Researcher: This site on a flavodoxin family protein from Clostridia bacterium mixes strands, helices and loops, with acidic and basic side chains among aromatic ones. How does a nanobody make up for the water it strips from so polar a surface?

The target sequence is MKRVIAFVGSPQRYGNTAALVEEAAKGAKDAGAEVKVYYLNELDFKSCQSCLTCRQKPECGQQDDLTPIYDEIAQADAIIIGSPVYMWQVSSQVKKLFDRFYVLTDANLKPRFGIKNTLMIYSQANPNPDRHKAYFEYTAKMLASLFGLNVVDTLIASAAISPDTAKSNQCLMVQAFTAGRQLVS

The starting nanobody is QVQLVESGGGLVQAGGSLRLSCAASGRTSSILTVGWFRQAPGKEREFVAAILWNIPRTYYADSVKGRFTISRDNAKNTVYLQMNSLKPEDTAVYYCAASVYASLKNTGEEWYDYWGQGTQVTVSS

Modelled complex:
Amino acid sequence: MKRVIAFVGSPQRYGNTAALVEEAAKGAKDAGAEVKVYYLNELDFKSCQSCLTCRQKPECGQQDDLTPIYDEIAQADAIIIGSPVYMWQVSSQVKKLFDRFYVLTDANLKPRFGIKNTLMIYSQANPNPDRHKAYFEYTAKMLASLFGLNVVDTLIASAAISPDTAKSNQCLMVQAFTAGRQLVS
Amino acid sequence: QVQLVESGGGLVQAGGSLRLSCAASGRTSSILTVGWFRQAPGKEREFVAAILWNIPRTYYADSVKGRFTISRDNAKNTVYLQMNSLKPEDTAVYYCAASVYASLKNTGEEWYDYWGQGTQVTVSS
């Protein structure tokens, strides 16, 4: 049984990012995976504090809501990460998570816990799905090289100007479900 | 296949206390949230309280804040609902439910994947 861990990186619990991540998670579950879904805005954790503990041992020096989740990431076969595009990048919540992923990189700048197929989900107000393409591609490259998060698909919800935009788009919801199924297939 | 079994229900006088238990068994590794719901006669089932399985966070319906405490014992795969200062309005069948979503603000039934059979709590005046 494959294990999937999903992160919702939006402060809006019932918004577009959450809806798409939840739909992808349903797709993975439909394909037989064990799925866990976390909401970053409901977790209490600080950004990386540059303590460098993770350079000496395979654990973060901070003990907080991420502590039990690191073990789950290490054991996961696949990862789903969803974020709105805020200020041209992932949300600050997802950026905090990425900074805390330094623990996933060993002393030789190689992934500590192997390769994990990763689905990235972005929601953006801009109607052009290529508006942030260079950023999405660079992020995928760096997630793979440093953390072992091999981005196999990126789903973009464009023109997401209301909380209901994704839910009202049947094609997009089917794409999210299908991407989740394919992630563990 | 997750099984949830509630226990600890019964008859109690107003102002009294009861502790409900919810024992989880089977494939519990994916459970992230355990919640309690209740259903009074002739009413819809309503949210009472929830706790995250791996992270010490809780959430309570306004009607029970300050009187009810949800807690967990990871060694026993059991969640408890301590109910103090009970009122006749607390009379209901209490249901334990479990979710793969780690959000305490999901107070609707549709977010819960597994359900127990319920235990009766009756508060006499």

Modeller: All structures and binding effects here come from prediction, not laboratory measurement. Numbering runs sequentially along each chain, rather than by an antibody scheme. At the start, the binder's CDR3 pairs backbone to backbone with target strand residue Val37, with CDR1 near target Lys36 and CDR2 near target Asp65. Each variant is compared with the template, the best design so far.

Researcher: What do Ser29Lys in CDR1 and Tyr101Trp in CDR3 do?

Modeller: The variant comes out behind in the prediction. In the template, binder Ser29 hydrogen-bonds to target Glu34 and Lys36, while Tyr101 rests against target Glu22 and Val37. The variant has no reliable placement, so either larger side chain could be at fault.

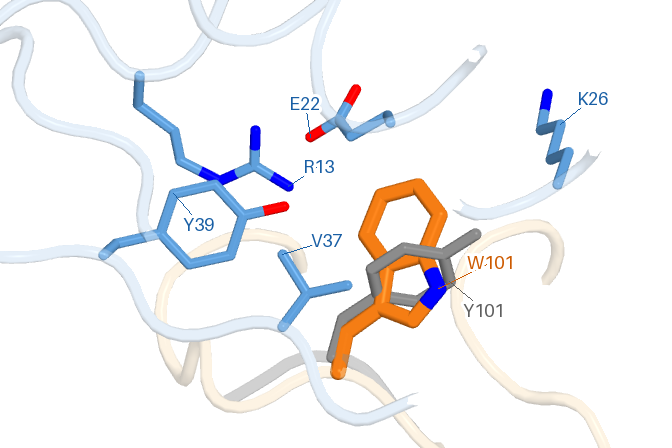
Tyr101Trp, overlaid on the template's pose near target Glu22 and Val37, with the old side chain gray, the new one orange and target residues blue. Dashes in these pictures mark polar contacts in a single prediction; the text follows the consensus of the predictions, so the two can differ.

Researcher: And Val100Ser with Ala102Ser, both in CDR3?

Modeller: They come out far ahead in the prediction and enter the template. Both positions keep their backbone pairing with target Val37. Ser100 adds a hydrogen bond to target Lys29, while Ser102 bonds to the backbone of target Val37 and Tyr39 and still lies against Tyr38. Small hydroxyls plausibly satisfy polar groups that valine and alanine cannot, though the credit is shared.

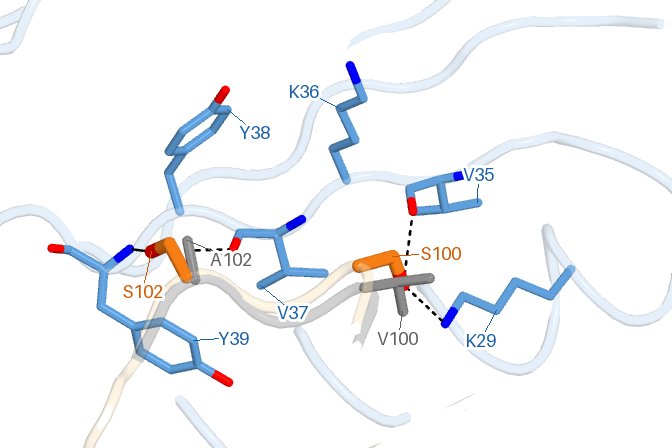
Val100Ser and Ala102Ser beside target Lys29, Val37, Tyr38 and Tyr39.

Researcher: How about Leu52Phe in CDR2 with Lys105Phe in CDR3?

Modeller: The prediction puts that variant far behind. Phe52 reaches target Leu43, where leucine had no steady contact. Position 105 trades its backbone bond to target Tyr14 for a backbone bond and packing at target Glu42. Binder Ser103 and Asn106 lose hydrogen bonds to target Glu42 and Arg13 respectively, suggesting that the new packing disturbs a useful polar network.

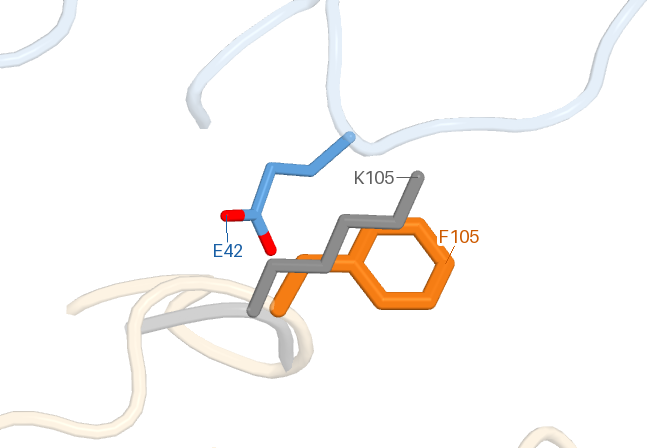
Lys105Phe near target Glu42, with the old binder overlaid on the new pose.

Researcher: What happens with Ile55Arg in CDR2 and Trp111Tyr in CDR3?

Modeller: They come out about level in the prediction, so the template stands. Arg55 adds a salt bridge to the existing packing on target Asp65, and Tyr111 likewise adds a hydrogen bond at target Glu22. Possibly offsetting this, CDR1 loses some packing, and binder Arg27 approaches the similarly charged target Arg3.

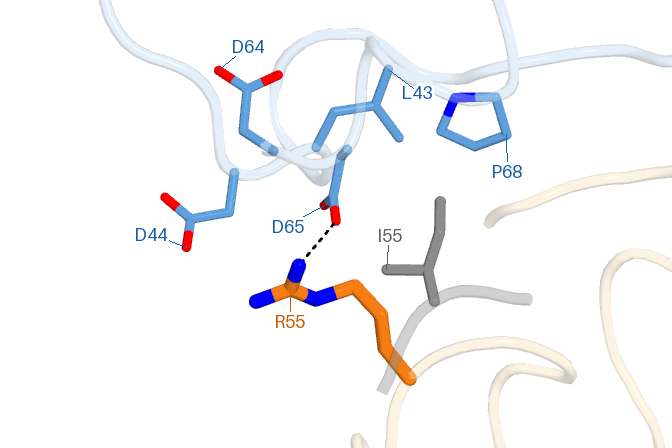
Ile55Arg near target Asp44 and Asp65.

Researcher: What about Leu52Phe with the CDR3 edits Ser102Gly and Thr107Tyr?

Modeller: This variant comes out far ahead in the prediction and becomes the template. Gly102 keeps the backbone pairing with target Val37 but gives up serine's other contacts. Phe52 and Tyr107, at positions previously without steady partners, only graze target Glu42 and Tyr14 respectively, and binder Trp111 gains packing on that tyrosine. These contacts hardly explain so large a gain. Glycine may let the loop settle more comfortably, but its effect is not isolated.

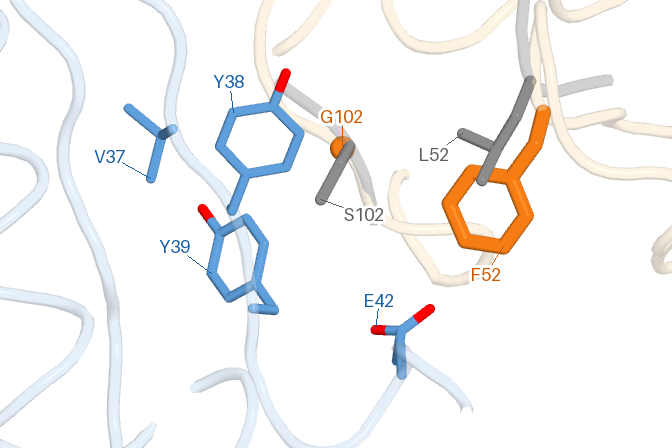
Ser102Gly and Leu52Phe near target Val37, Tyr38 and Glu42.

Researcher: How do Ser100Trp and Tyr101Met fare?

Modeller: Far behind in the prediction. Template Ser100 bonds to target Lys29 and the backbone of Val35 and Val37, while Tyr101 bonds to the same lysine and packs on target Glu22 and Val37. The edits remove both hydroxyls and add bulk at the strand pairing, which may be why no dependable pose emerges.

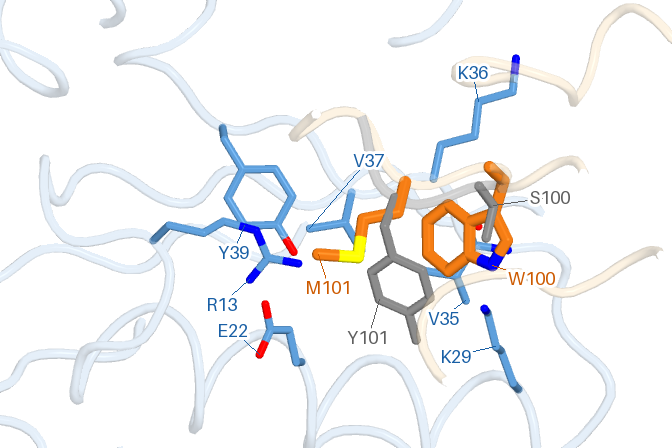
Ser100Trp and Tyr101Met, overlaid on the template's pose near target Glu22, Lys29 and Val37.

Researcher: And Ser30Pro in CDR1 with Tyr101Arg?

Modeller: That pair lands far behind in the prediction. Proline, like serine, only brushes target Glu34 and Lys36. Arg101 forms a salt bridge with target Glu22 and packs on Val37 and Tyr39, but lacks tyrosine's bond to target Lys29. Binder Ser103 and Lys105 also lose packing on target Arg13. The bridge apparently cannot compensate, although proline's rigidity could contribute too.

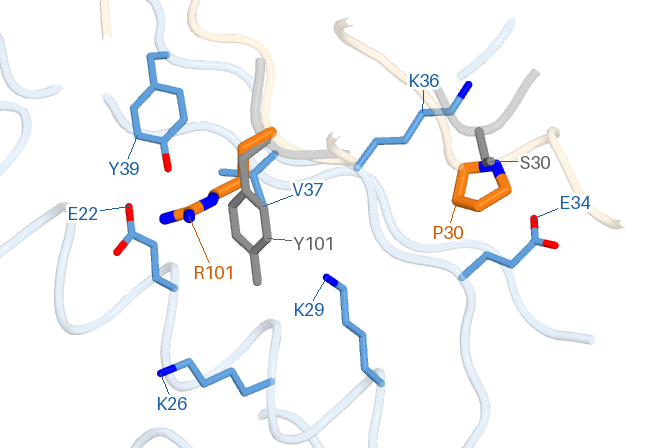
Tyr101Arg and Ser30Pro near target Glu22, Lys29, Glu34 and Lys36.

Researcher: Suppose Tyr101Arg comes with Ile55Val and Gly102Ile?

Modeller: The variant comes out far behind in the prediction, with no trustworthy pose. The edits shorten the side chain resting on target Asp65, remove the ring beside target Glu22, and put a branched residue where glycine pairs with target Val37. Crowding there is plausible, but the causes cannot be separated.

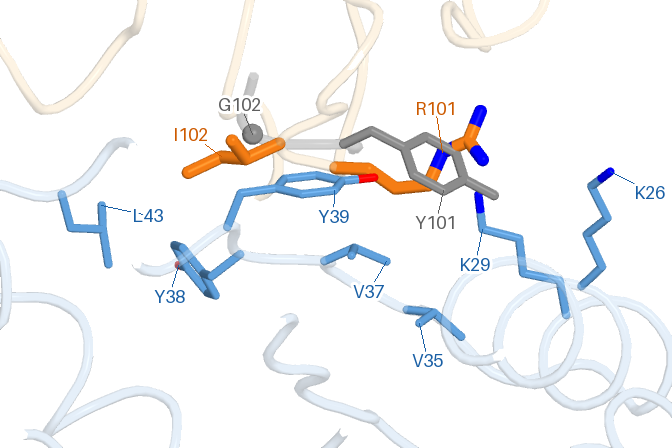
Tyr101Arg and Gly102Ile, overlaid on the template's pose near target Lys29, Val37 and Tyr38.

Researcher: What do Ile55Arg and Trp111Tyr do on the current template?

Modeller: Here they come out ahead in the prediction and are kept. Arg55 adds a salt bridge to target Asp65 and a bond to the backbone of target Glu42, while binder Arg57 loses its own bridge to that aspartate. Tyr111 preserves packing on target Tyr14 and Glu22 and hydrogen-bonds to the glutamate. Binder Tyr107 now packs on target Tyr14 and bonds to it through its backbone. The same pair was neutral earlier, so its value seems to depend on the surrounding loops.

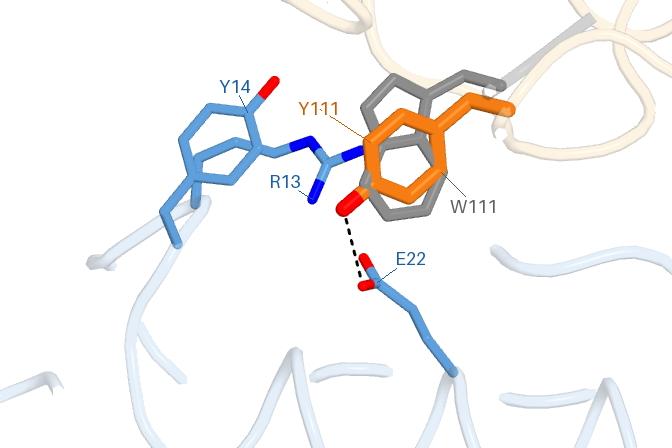
Trp111Tyr near target Arg13, Tyr14 and Glu22.

Researcher: How about Arg27Tyr in CDR1 with Ser100Gly and Leu104Val?

Modeller: In the prediction, they fall far behind. Tyr27 removes the like-charge pairing with target Arg3, but swaps a salt bridge to target Glu34 for packing alone. Gly100 retains backbone pairing with target Val37 yet loses serine's bonds to Lys29 and Val35. Val104 merely skims target Glu42, where leucine made a backbone bond. Each edit sheds a polar attachment, which probably adds up.

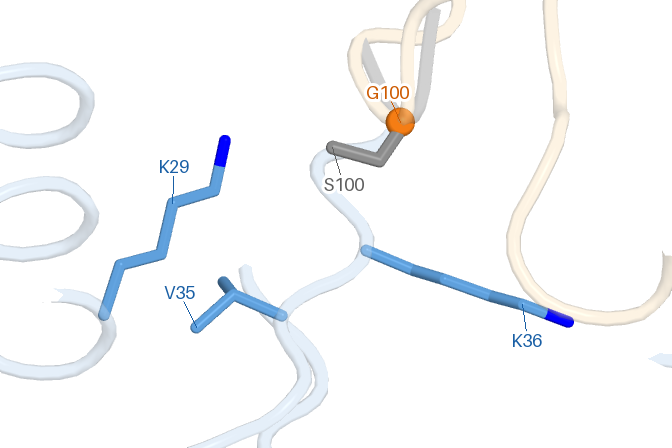
Ser100Gly near target Lys29, Val35 and Lys36.

Researcher: And Arg55Ile with Gly102Ser?

Modeller: These earlier residues come out far behind in the prediction. Ile55 packs on target Asp65 and Ile69 but loses arginine's polar bonds. Ser102 regains its backbone partners and packing on target Tyr38, yet binder Lys105 and Tyr107 lose bonds to target Tyr14, and Asn106 loses its bond to target Arg13. Local gains may come at the expense of the rest of CDR3.

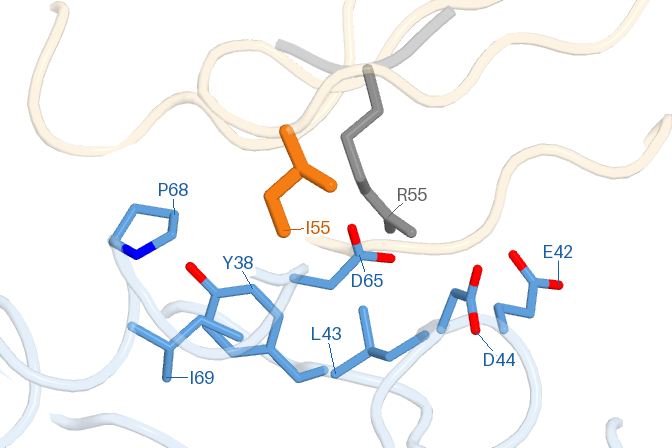
Arg55Ile near target Glu42, Asp65 and Ile69.

Researcher: What of Phe52Gln, Tyr101His and Tyr107Val?

Modeller: Together they come out far behind in the prediction, and the binder's placement is uncertain. Template Phe52 only grazes target Glu42, but Tyr101 packs among target Glu22, Lys29 and Val37, and Tyr107 lies on target Tyr14. The smaller replacements may fill those surfaces less well.

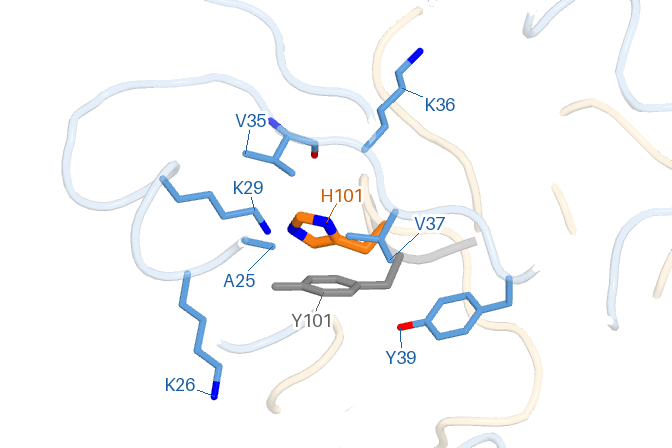
Tyr101His, overlaid on the template's pose near target Lys26, Lys29 and Val37.

Researcher: What follows from Gly102Ala with Tyr111Trp?

Modeller: The prediction places the variant far behind. Ala102 keeps the strand pairing and adds packing on target Tyr38. Trp111 still touches target Glu22 but loses the hydrogen bond there and the packing on target Tyr14. Binder Arg27, Arg55 and Tyr107 also lose polar contacts, hinting that the methyl group, the larger ring or both shift the fit.

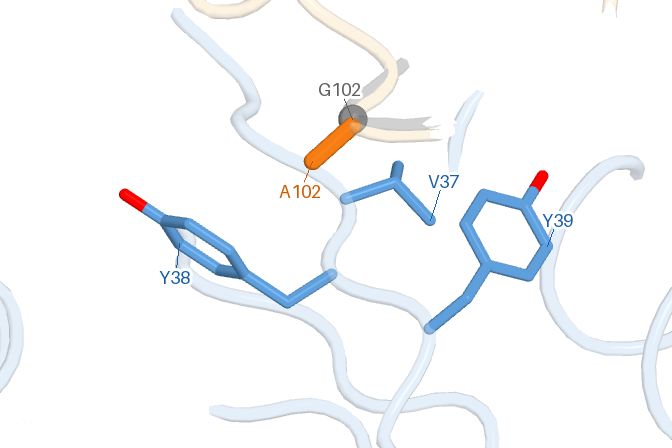
Gly102Ala beside target Val37, Tyr38 and Tyr39.

Researcher: And Ser29Arg with Gly102Leu?

Modeller: That variant comes out far behind in the prediction. Arg29 finds no steady partner, whereas serine made a backbone bond to target Lys36. Leu102 loses the pairing with target Val37 and makes only glancing contacts nearby. Leucine may hold the two backbones apart.

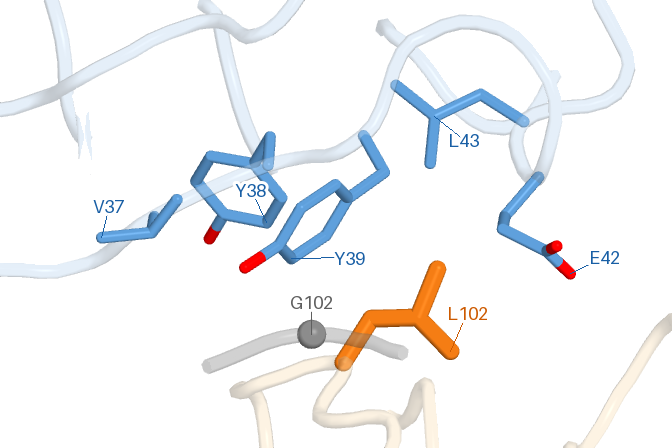
Gly102Leu near target Val37, Tyr38, Glu42 and Leu43.

Researcher: What about Arg55Ile with Gly102Lys?

Modeller: Far behind in the prediction, without a credible pose. Isoleucine cannot make arginine's salt bridge to target Asp65, and lysine brings a long, charged chain to where glycine pairs with target Val37. Either could unsettle the interface.

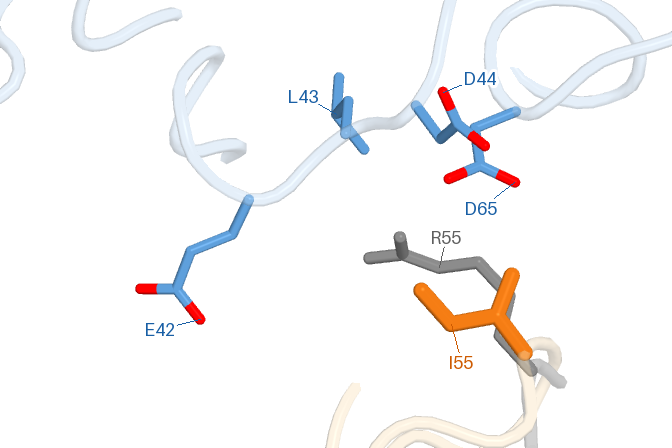
Arg55Ile, overlaid on the template's pose near target Glu42, Asp44 and Asp65.

Researcher: Which design is best overall?

Modeller: The template carrying Leu52Phe, Ile55Arg, Val100Ser, Ala102Gly, Thr107Tyr and Trp111Tyr. It comes out far ahead of the start in the prediction, with a confidently modelled interface.

Its sequence is QVQLVESGGGLVQAGGSLRLSCAASGRTSSILTVGWFRQAPGKEREFVAAIFWNRPRTYYADSVKGRFTISRDNAKNTVYLQMNSLKPEDTAVYYCAASSYGSLKNYGEEYYDYWGQGTQVTVSS

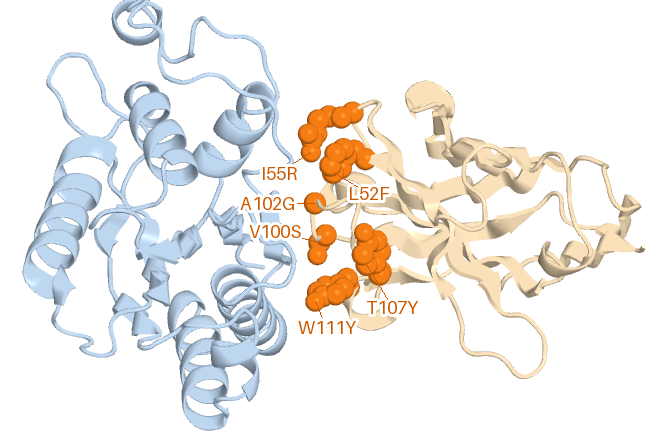
The whole final complex, with the target pale blue, the binder pale orange and side chains that differ from the start as orange spheres.

Researcher: What does this target want from a binder?

Modeller: The predictions favor a CDR3 that pairs closely with the backbone of target Val37, using a small hydroxyl at binder position 100, tyrosine at 101 and glycine at 102. Binder Ser103 and Asn106 supply hydrogen bonds to target Arg13, while Tyr107 and Tyr111 cover target Tyr14, the latter also bonding to target Glu22. Around these, complementary charges pair binder Arg55 with target Asp65, binder Arg27 with target Glu34, and binder Asp113 with target Lys29.

Since edits always came in groups, individual preferences remain inferences. With that caveat, the predictions argue against bulk at binder positions 100 and 102, long basic side chains at 29, replacing Tyr101, and buying extra packing at the cost of CDR3's hydrogen bonds.